The target is a DUF6894 family protein from Phyllobacterium, and the sequence used here may represent just one domain of it.

Target sequence: MPSFRFEFHEGTKNNDITVEFIDHEAALAEAKRAAGKMLVDSAIDPAEWLIRVYNDSEELIGTIFRNDLLNG

The site is mostly a surface of beta strands, with adjoining loops and a short stretch of helix, and it mixes charged and hydrophobic side chains. The binder is an antibody Fv.

Starting design: VH: EVQLLESGGGLVQPGGSLRLSCAVSGITFSESYMNWVRQAPGKGLEWIGIIWSNGDTNYATWAKGRFTISRDNSKNTVYLQMNSLRAEDTAVYYCARAKTYRKVPRGIDLWGQGTLVTVSS VL: DIQMTQSPSSVSASVGDRVTITCQSSPSIGEVLLSWYQQKPGKAPKLLIYEALELQSGVPSRFSGSGSGTDFTLTISSLQPEDFATYYCGGWYSSLKTTTFGGGTKVEIK

Predicted complex (target, then binder):
């Protein structure tokens, strides 16, 4: 299964994890799920944050901004 | 102290050629990714291209074929070869270092002072 | 072909005003790593914000970046006299491995 790298940007703290998914679409769906949890967990003092997803070749394939979730 | 110093600018006639140099100090040049960016008088910034540490290059579509970026790691220098120059190539030319993380450019964080190229008949 | 649509082209504001500048990437090209630059007359550009949100070292905290979809914003929360400058967005398009700048926004002190 292909690997995807998730870059979590939470103010000054950055965390990277690598996870395997069946495809690009599955990885982005998980990024959206993780972003939803981050939105709930950060409701008290919402700093700007985002999740970036990269494929095996370090190509950026998706970005989920905090504000993407606030509009929908 | 990091320093990026462009040189080689000047007056050149249309159709002419010019090679710009950018001397780099204060960083590990052999691992750096370097950009060339230009700015015509009174106009905005225009990206020309990037050279990776291994010597691979990518260019803006308009620059391909006329402009060539090269590097000499033994001299800590990046070059811009410009051919078939036109009046619209008149600009200040900057060399600039890519900020990187995981070998991916994340912005352009160090800029030289620029060197002026004037193409005039 | 590739454009970063930046607006407004100019703004006239007073010291203490909140200034907002926007930049839109090209959605048909793919994902972008967006940066904001400040340029004062006769000087090279200076990086302010990278990766849409991250403040470059040494940049005052009144500068901030945000984004949603392909829309990006630079905000100066309280304009200072030294912020008179031209601002550019610039984005690295990952799939093309190229950078494109916006057209610039001149911020003038009223």
């Amino acid at each position: 299964m292909p690997s995807f790298r998730f870059e979590f940007h939470e103010g000054t703290k950055n965390n990277d994890i690598t996870v395997e998914f069946i495809d690009h679409e599955a990885a982005l769906a998980e990024a959206k799920r993780a972003a939803g949890k981050m939105l709930v967990d950060s409701a008290i003092d919402p700093a700007e944050w985002l999740i970036r997803v990269y494929n095996d070749s370090e190509e950026l394939i998706g970005t989920i901004f905090r504000n993407d979730l606030l509009n929908g | 102290e990091v320093q990026l110093l462009e040189s080689g600018g000047g007056l050149v006639q249309p159709g002419g050629s010019l090679r710009l140099s950018c001397a780099v100090s204060g960083i590990t040049f052999s691992e750096s990714y370097m950009n060339w960016v230009r700015q015509a008088p009174g106009k905005g910034l225009e990206w020309i291209g990037i050279i990776w540490s291994n010597g691979d290059t990518n260019y803006a579509t308009w620059a391909k074929g006329r402009f060539t970026i090269s590097r000499d790691n033994s001299k800590n220098t990046v070059y811009l070869q410009m051919n078939s120059l036109r009046a619209e190539d008149t600009a200040v030319y900057y060399c600039a270092r890519a900020k990187t993380y995981r070998k991916v450019p994340r912005g352009i964080d160090l800029w030289g002072q620029g060197t002026l190229v004037t193409v005039s008949s | 072909d590739i454009q970063m649509t930046q607006s407004p082209s100019s703004v006239s504001a007073s010291v203490g005003d909140r200034v907002t500048i926007t930049c839109q990437s090209s959605p048909s090209i793919g994902e972008v790593l967006l940066s904001w630059y400040q340029q004062k007359p006769g000087k090279a550009p200076k990086l302010l914000i990278y990766e849409a949100l991250e403040l470059q070292s040494g940049v005052p905290s009144r500068f901030s970046g945000s984004g949603s979809g392909t829309d990006f914003t630079l905000t100066i929360s309280s304009l200072q006299p030294e912020d008179f400058a031209t601002y550019y967005c610039g984005g690295w398009y990952s799939s093309l491995k190229t950078t494109t700048f916006g057209g610039g926004t001149k911020v003038e002190i009223k």

Binder residues are labelled VH or VL and numbered sequentially along each chain, while residues with no chain label belong to the target. All structures and effects described here are computed predictions, so real binding may differ. Each mutant is made from, and compared with, the current lead, meaning the best design up to that point.

## Mutant 1: VH Arg106 to Ile and VL Ser94 to Tyr

In the starting design, VH Arg106 forms a salt bridge with the target's Glu7 and a hydrogen bond with Tyr54, while lying near the similarly charged Arg5. VL Ser94 rests against Leu60 and hydrogen bonds to its backbone.

The predicted effect of replacing both is strongly negative, and the model cannot place the antibody reliably. Isoleucine cannot make arginine's polar contacts, and tyrosine may be too bulky for serine's place, but this pair does not separate the two explanations. The starting design remains the lead.

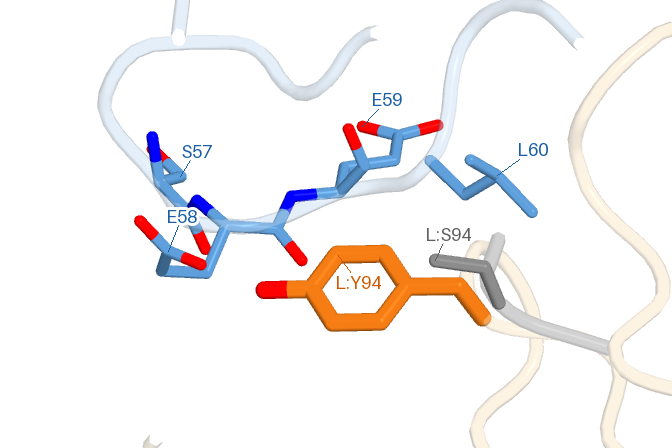
VL Ser94 to Tyr is overlaid on the earlier pose, with the old side chain in gray, the new one in orange, and target Ser57, Glu58, Glu59 and Leu60 in blue. Here and below, any dashes link polar atoms that lie close in one sampled model; the text follows the consensus of the predictions, so the two can differ.

## Mutant 2: VL Leu33 to Ile

VL Leu33, in CDR-L1, lies against the target's Arg52 and Leu60. With isoleucine here the modelled interface improves, and this mutant becomes the current lead.

Isoleucine touches the same two residues. Elsewhere, VL Glu51 loses a backbone hydrogen bond to Arg52, VL Glu54 loses its bond to His9, and VH Arg106 comes close to Arg52. These shifts do not explain the gain, though the beta-branched side chain may fit the space better.

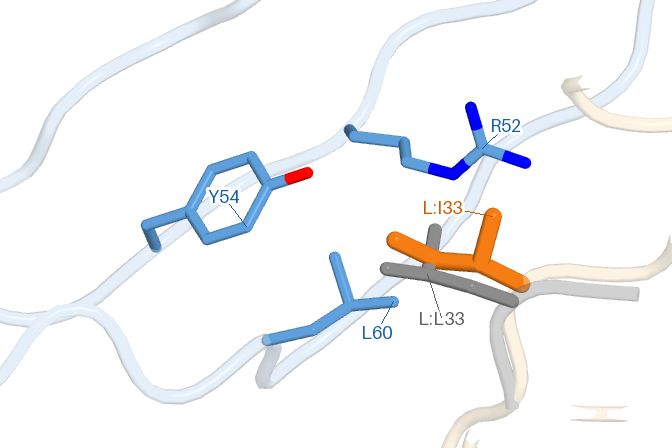
VL Leu33 to Ile is shown with target Arg52, Tyr54 and Leu60.

## Mutant 3: VH Arg102 to Lys

VH Arg102, in CDR-H3, makes a salt bridge with Asp16 and leans on Arg5 despite their shared positive charge. Lysine leaves predicted binding about the same, and the replacement is not carried forward.

Lysine keeps both contacts, and its charge is no longer close to that of Arg5. In this background, either long, positive side chain appears able to do the job.

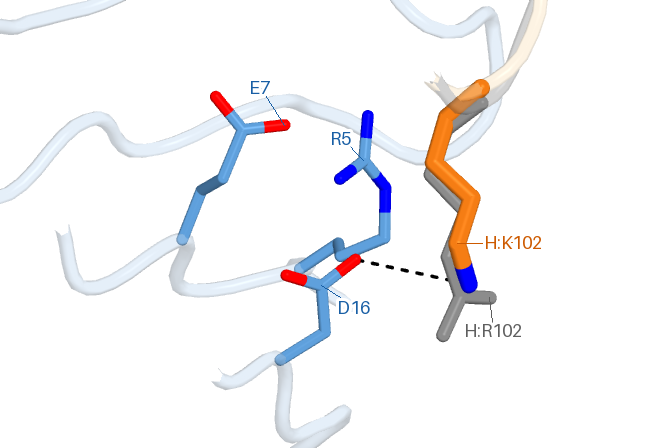
VH Arg102 to Lys is shown with target Arg5, Glu7 and Asp16.

## Mutant 4: VL Ser94 to Asp

VL Ser94, in CDR-L3, touches Leu60 and hydrogen bonds to its backbone. Aspartate is expected to enhance affinity, and it joins VL Ile33 in the current lead.

Both contacts with Leu60 persist, and the differences appear in CDR-L2. VL Leu53 now touches His9, VL Glu54 bonds to His9 and the Gly11 backbone, and VL Ala52 leaves Phe65. The benefit may come from a small adjustment in how the antibody sits, since the local contacts do not account for it.

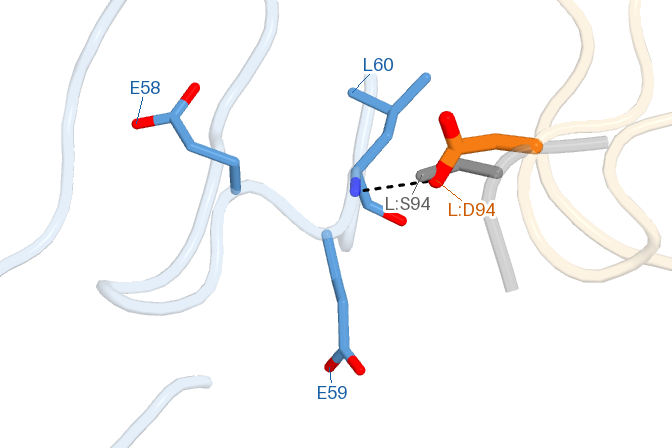
VL Ser94 to Asp appears beside target Glu58, Glu59 and Leu60.

## Mutant 5: VL Leu34 to Ala and VL Asp94 to Glu

VL Leu34 only grazes Arg52, while VL Asp94 sits against Leu60 and bonds to its backbone. By the model, the double mutant is less likely to bind, so the lead is unchanged.

VL Ala34 has no consistent contact with the target. VL Glu94 still touches Leu60 but loses the hydrogen bond, and the CDR-L2 changes seen in mutant 4 are reversed. Glutamate may be too long for that backbone bond, although removing the leucine could also weaken support for CDR-L1.

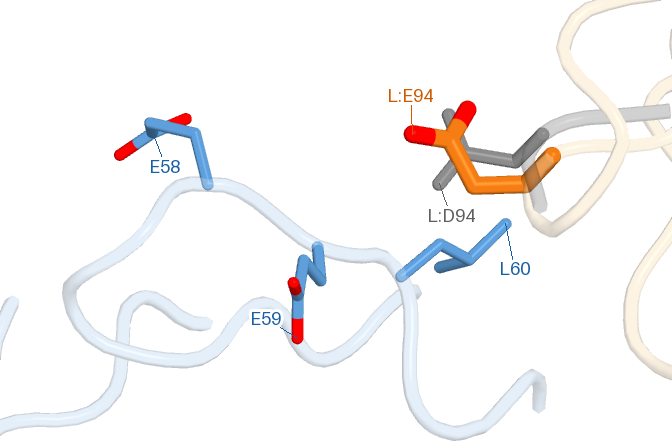
VL Asp94 to Glu appears beside target Glu58, Glu59 and Leu60.

## Mutant 6: VL Glu31 to Thr

VL Glu31, in CDR-L1, lies along Leu60 and Gly62 and hydrogen bonds to both the side chain and the backbone of Thr63. Threonine is expected to reduce affinity sharply and is not kept.

No dependable binding arrangement emerges. Threonine can form hydrogen bonds, but it is shorter and uncharged, and probably cannot reach Thr63 as glutamate does.

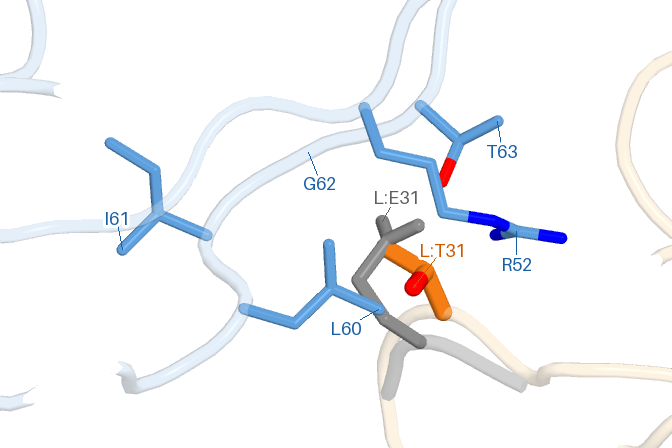
VL Glu31 to Thr is shown with target Arg52, Leu60, Ile61, Gly62 and Thr63.

## Mutant 7: VH Arg102 to Gln

VH Arg102 pairs with Asp16 and rests against Arg5. With glutamine the antibody is far less likely to bind, by the model, and the arginine stays.

The model no longer settles on a position for the antibody. Glutamine is polar but neutral, so the contrast with lysine in mutant 3 suggests that a positive charge facing Asp16 matters.

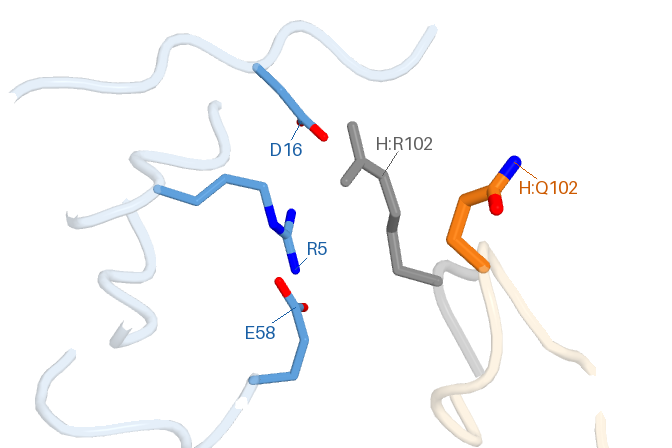
VH Arg102 to Gln is overlaid on the earlier pose near target Arg5, Asp16 and Glu58.

## Mutant 8: VH Arg106 to Ile

VH Arg106, in CDR-H3, bonds to Glu7 and Tyr54 while lying near two positive residues, Arg5 and Arg52. Isoleucine on its own has a strongly negative predicted effect and is discarded.

The complex is too uncertain for new contacts to be read. The salt bridge and hydrogen bond apparently outweigh any repulsion from the target's arginines. This replacement could therefore account for the result of mutant 1, leaving the effect of VL Tyr94 unknown.

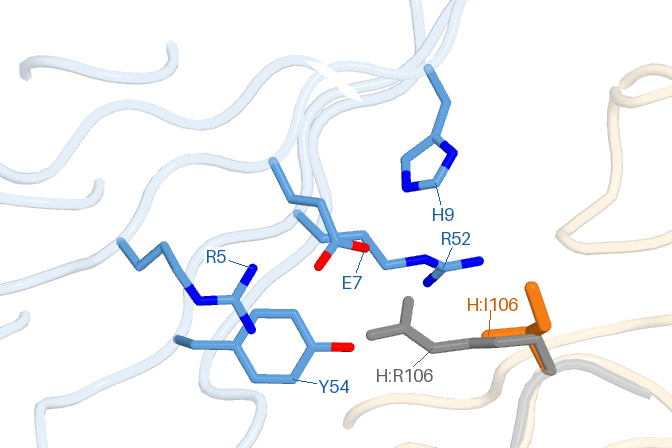
VH Arg106 to Ile is overlaid on the earlier pose among target Arg5, Glu7, His9, Arg52 and Tyr54.

## Mutant 9: VL Leu53 to Pro and VL Asp94 to Asn

VL Leu53, in CDR-L2, nestles against His9, Glu48, Trp49 and Leu50, and VL Asp94 holds the Leu60 backbone. The modelled interface deteriorates severely, and neither replacement is retained.

The antibody has no well-defined placement. Proline may distort the loop and cover less of the hydrophobic patch, while asparagine removes a charge with little change in size. Their separate contributions cannot be determined.

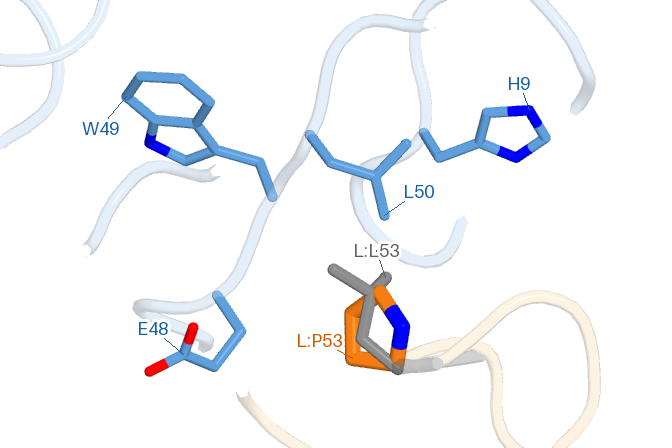
VL Leu53 to Pro is overlaid on the earlier pose against target His9, Glu48, Trp49 and Leu50.

## Mutant 10: VL Glu54 to Asp

VL Glu54, in CDR-L2, hydrogen bonds to His9 and the backbone of Gly11, which it also touches. The predicted effect of aspartate is roughly neutral, so the lead keeps glutamate.

Aspartate preserves those contacts, adds a bond to the Thr12 backbone, and fits against His9 and Thr12. This target loop seems to accept either length of acidic side chain, and additional contacts do not necessarily make a better design.

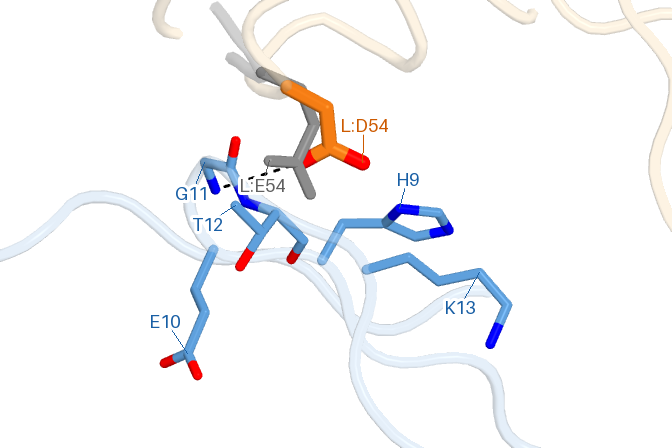
VL Glu54 to Asp is shown along the target stretch from His9 to Lys13.

## Mutant 11: VH Arg102 to Tyr

An aromatic ring replaces the arginine that contacts Arg5 and pairs with Asp16. A large drop in affinity is expected, and the lead stays as it is.

The model finds no convincing way to seat the antibody. Like glutamine, tyrosine can donate a hydrogen bond but cannot form the salt bridge, which again points to charge. Its rigid ring may also fit poorly.

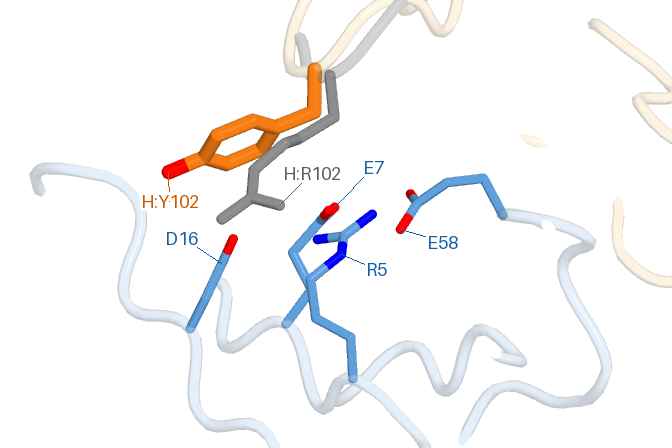
VH Arg102 to Tyr is overlaid on the earlier pose near target Arg5, Glu7, Asp16 and Glu58.

## Mutant 12: VH Arg106 to Met and VL Asp94 to Ile

VH Arg106 engages Glu7 and Tyr54, and VL Asp94 bonds to the Leu60 backbone. Making both hydrophobic leaves the antibody much less likely to bind, by the model, and the pair is dropped.

No reliable complex is predicted. Methionine offers much of arginine's length without its charge or hydrogen bond donors, so the result fits a need for those polar contacts. VL Ile94 may also contribute to the loss.

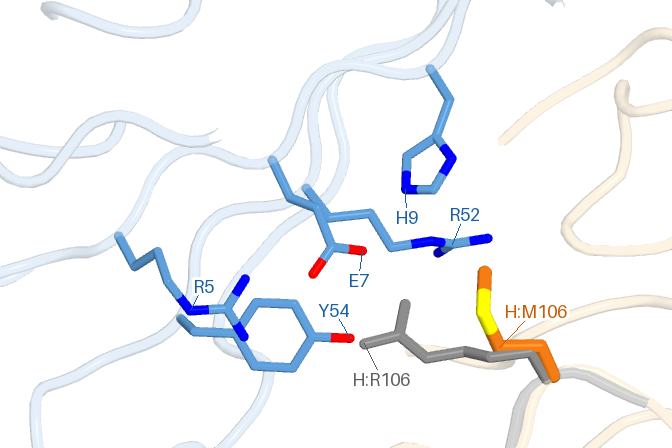
VH Arg106 to Met is overlaid on the earlier pose among target Arg5, Glu7, His9, Arg52 and Tyr54.

## Mutant 13: VH Arg102 to Lys

The replacement from mutant 3 is now made in a lead carrying VL Asp94, where VH Arg102 still contacts Arg5 and Asp16. The predicted effect is negative, and arginine is retained.

Lysine touches Arg5 but this time makes no salt bridge with Asp16, which probably explains the difference. Arginine's broad guanidinium group may hold that partner more dependably. A replacement tolerated in one background need not be tolerated in another.

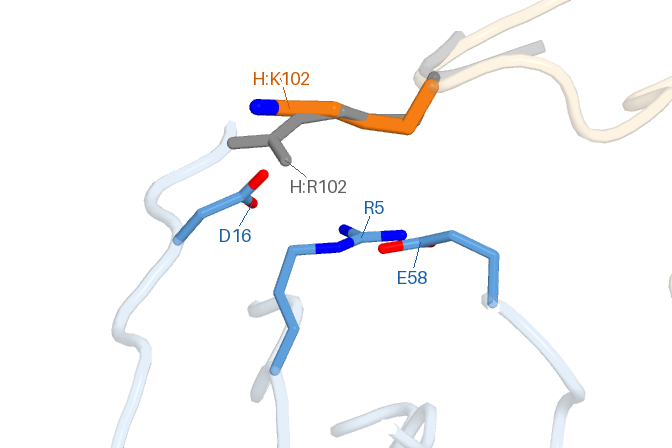
VH Arg102 to Lys is shown with target Arg5, Asp16 and Glu58.

## Mutant 14: VH Tyr101 to Leu and VL Leu53 to Ala

VH Tyr101, in CDR-H3, lies across Glu7, Asn14 and Asp16 and hydrogen bonds to Asp16. VL Leu53 covers His9, Glu48, Trp49 and Leu50. Together the replacements are expected to reduce affinity greatly, and neither is kept.

The antibody's position becomes uncertain. Leucine lacks tyrosine's ring and hydroxyl, and alanine offers much less hydrophobic surface than leucine. Either loss, or both, could be responsible.

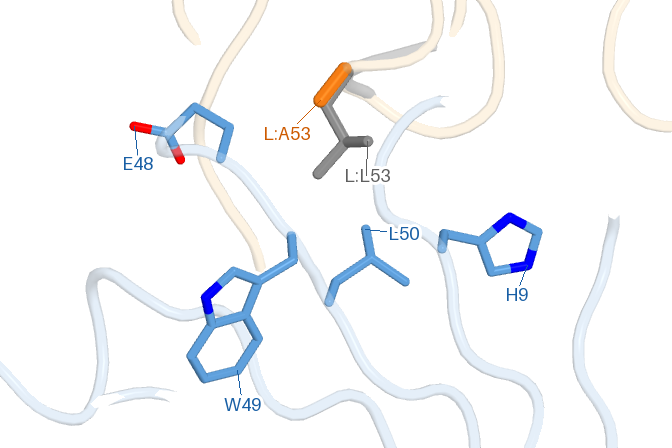
VL Leu53 to Ala is overlaid on the earlier pose against target His9, Glu48, Trp49 and Leu50.

## Mutant 15: VL Ile33 to Thr

VL Ile33 presses against Arg52 and Leu60. With threonine the modelled interface deteriorates, so isoleucine stays.

Threonine only brushes those two residues, and VL Glu54 loses its bond to the Gly11 backbone. Threonine is also beta-branched but is smaller and more polar, suggesting that this position needs hydrophobic bulk as well as shape.

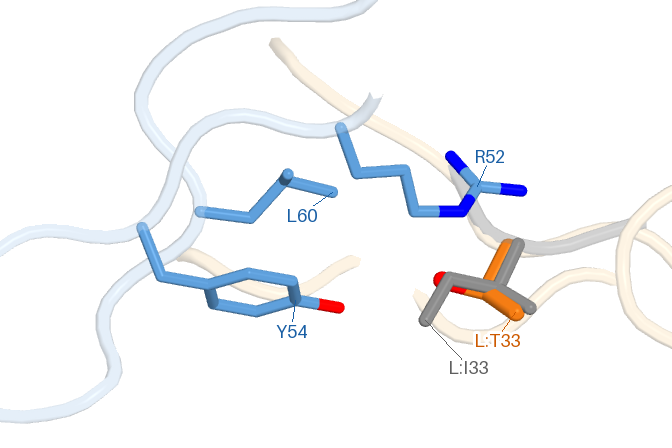
VL Ile33 to Thr is shown with target Arg52, Tyr54 and Leu60.

## Mutant 16: VL Leu53 to Phe and VL Glu54 to Asn

VL Leu53 contacts His9, Glu48, Trp49 and Leu50, while VL Glu54 bonds to His9 and the Gly11 backbone. The predicted effect is positive, and the double mutant becomes the current lead.

VL Phe53 keeps Glu48, Trp49 and Leu50 and touches Gly11 in place of His9. VL Asn54 bonds to the backbones of Gly11 and Thr12 and rests on Thr12, while VH Tyr101 gains contact with His9. VL Ser66 loses contact with Glu48. The larger ring may cover the patch better, and the short amide may suit the loop backbone, but neither replacement can be credited alone.

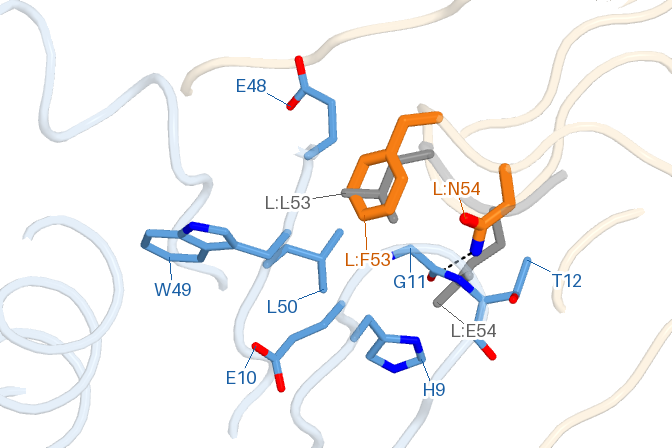
VL Leu53 to Phe and VL Glu54 to Asn are shown with target His9 through Thr12 and Glu48 through Leu50.

## The final design

Mutant 16 is the best design overall and, by the model, is far more likely to bind than the starting antibody. It carries VL Leu33 to Ile, VL Leu53 to Phe, VL Glu54 to Asn and VL Ser94 to Asp, with VH unchanged.

Final design: VH: EVQLLESGGGLVQPGGSLRLSCAVSGITFSESYMNWVRQAPGKGLEWIGIIWSNGDTNYATWAKGRFTISRDNSKNTVYLQMNSLRAEDTAVYYCARAKTYRKVPRGIDLWGQGTLVTVSS VL: DIQMTQSPSSVSASVGDRVTITCQSSPSIGEVILSWYQQKPGKAPKLLIYEAFNLQSGVPSRFSGSGSGTDFTLTISSLQPEDFATYYCGGWYDSLKTTTFGGGTKVEIK

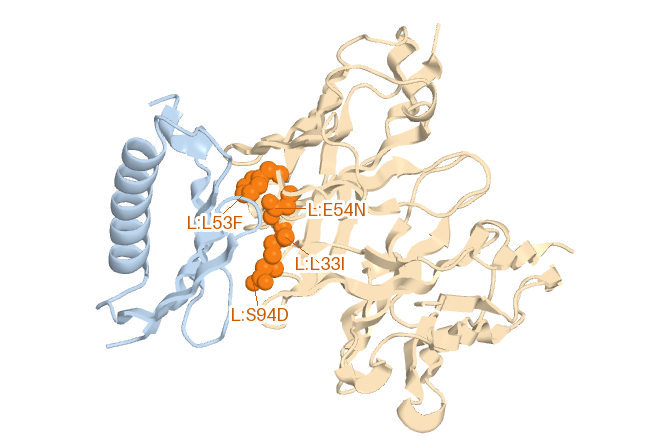
The whole final complex is shown with the target in pale blue, the binder in pale orange, and side chains that differ from the start as orange spheres.

## What this target wants from a binder

In CDR-H3, the predictions favor arginine at VH 102, facing Asp16, and at VH 106, facing Glu7 and Tyr54, even with target arginines nearby. Lysine is an unreliable substitute at VH 102. VH Tyr101 also bonds to Asp16 and appears worth keeping, though it is never replaced alone.

Along the stretch from Leu60 to Thr63, they favor a long acidic side chain at VL 31, hydrophobic isoleucine at VL 33, and a short hydrogen bonding residue at VL 94, preferably aspartate. In CDR-L2, the favored combination is a large hydrophobic residue at VL 53, against Trp49 and Leu50, with a polar one at VL 54 that reaches the Gly11 and Thr12 backbone. Phenylalanine with asparagine is the best pair tried.

The predictions argue most clearly against neutral residues at VH 102 or VH 106 and against threonine at VL 31 or VL 33. Proline or alanine at VL 53 and larger residues at VL 94 also look risky, although that evidence comes only from paired replacements.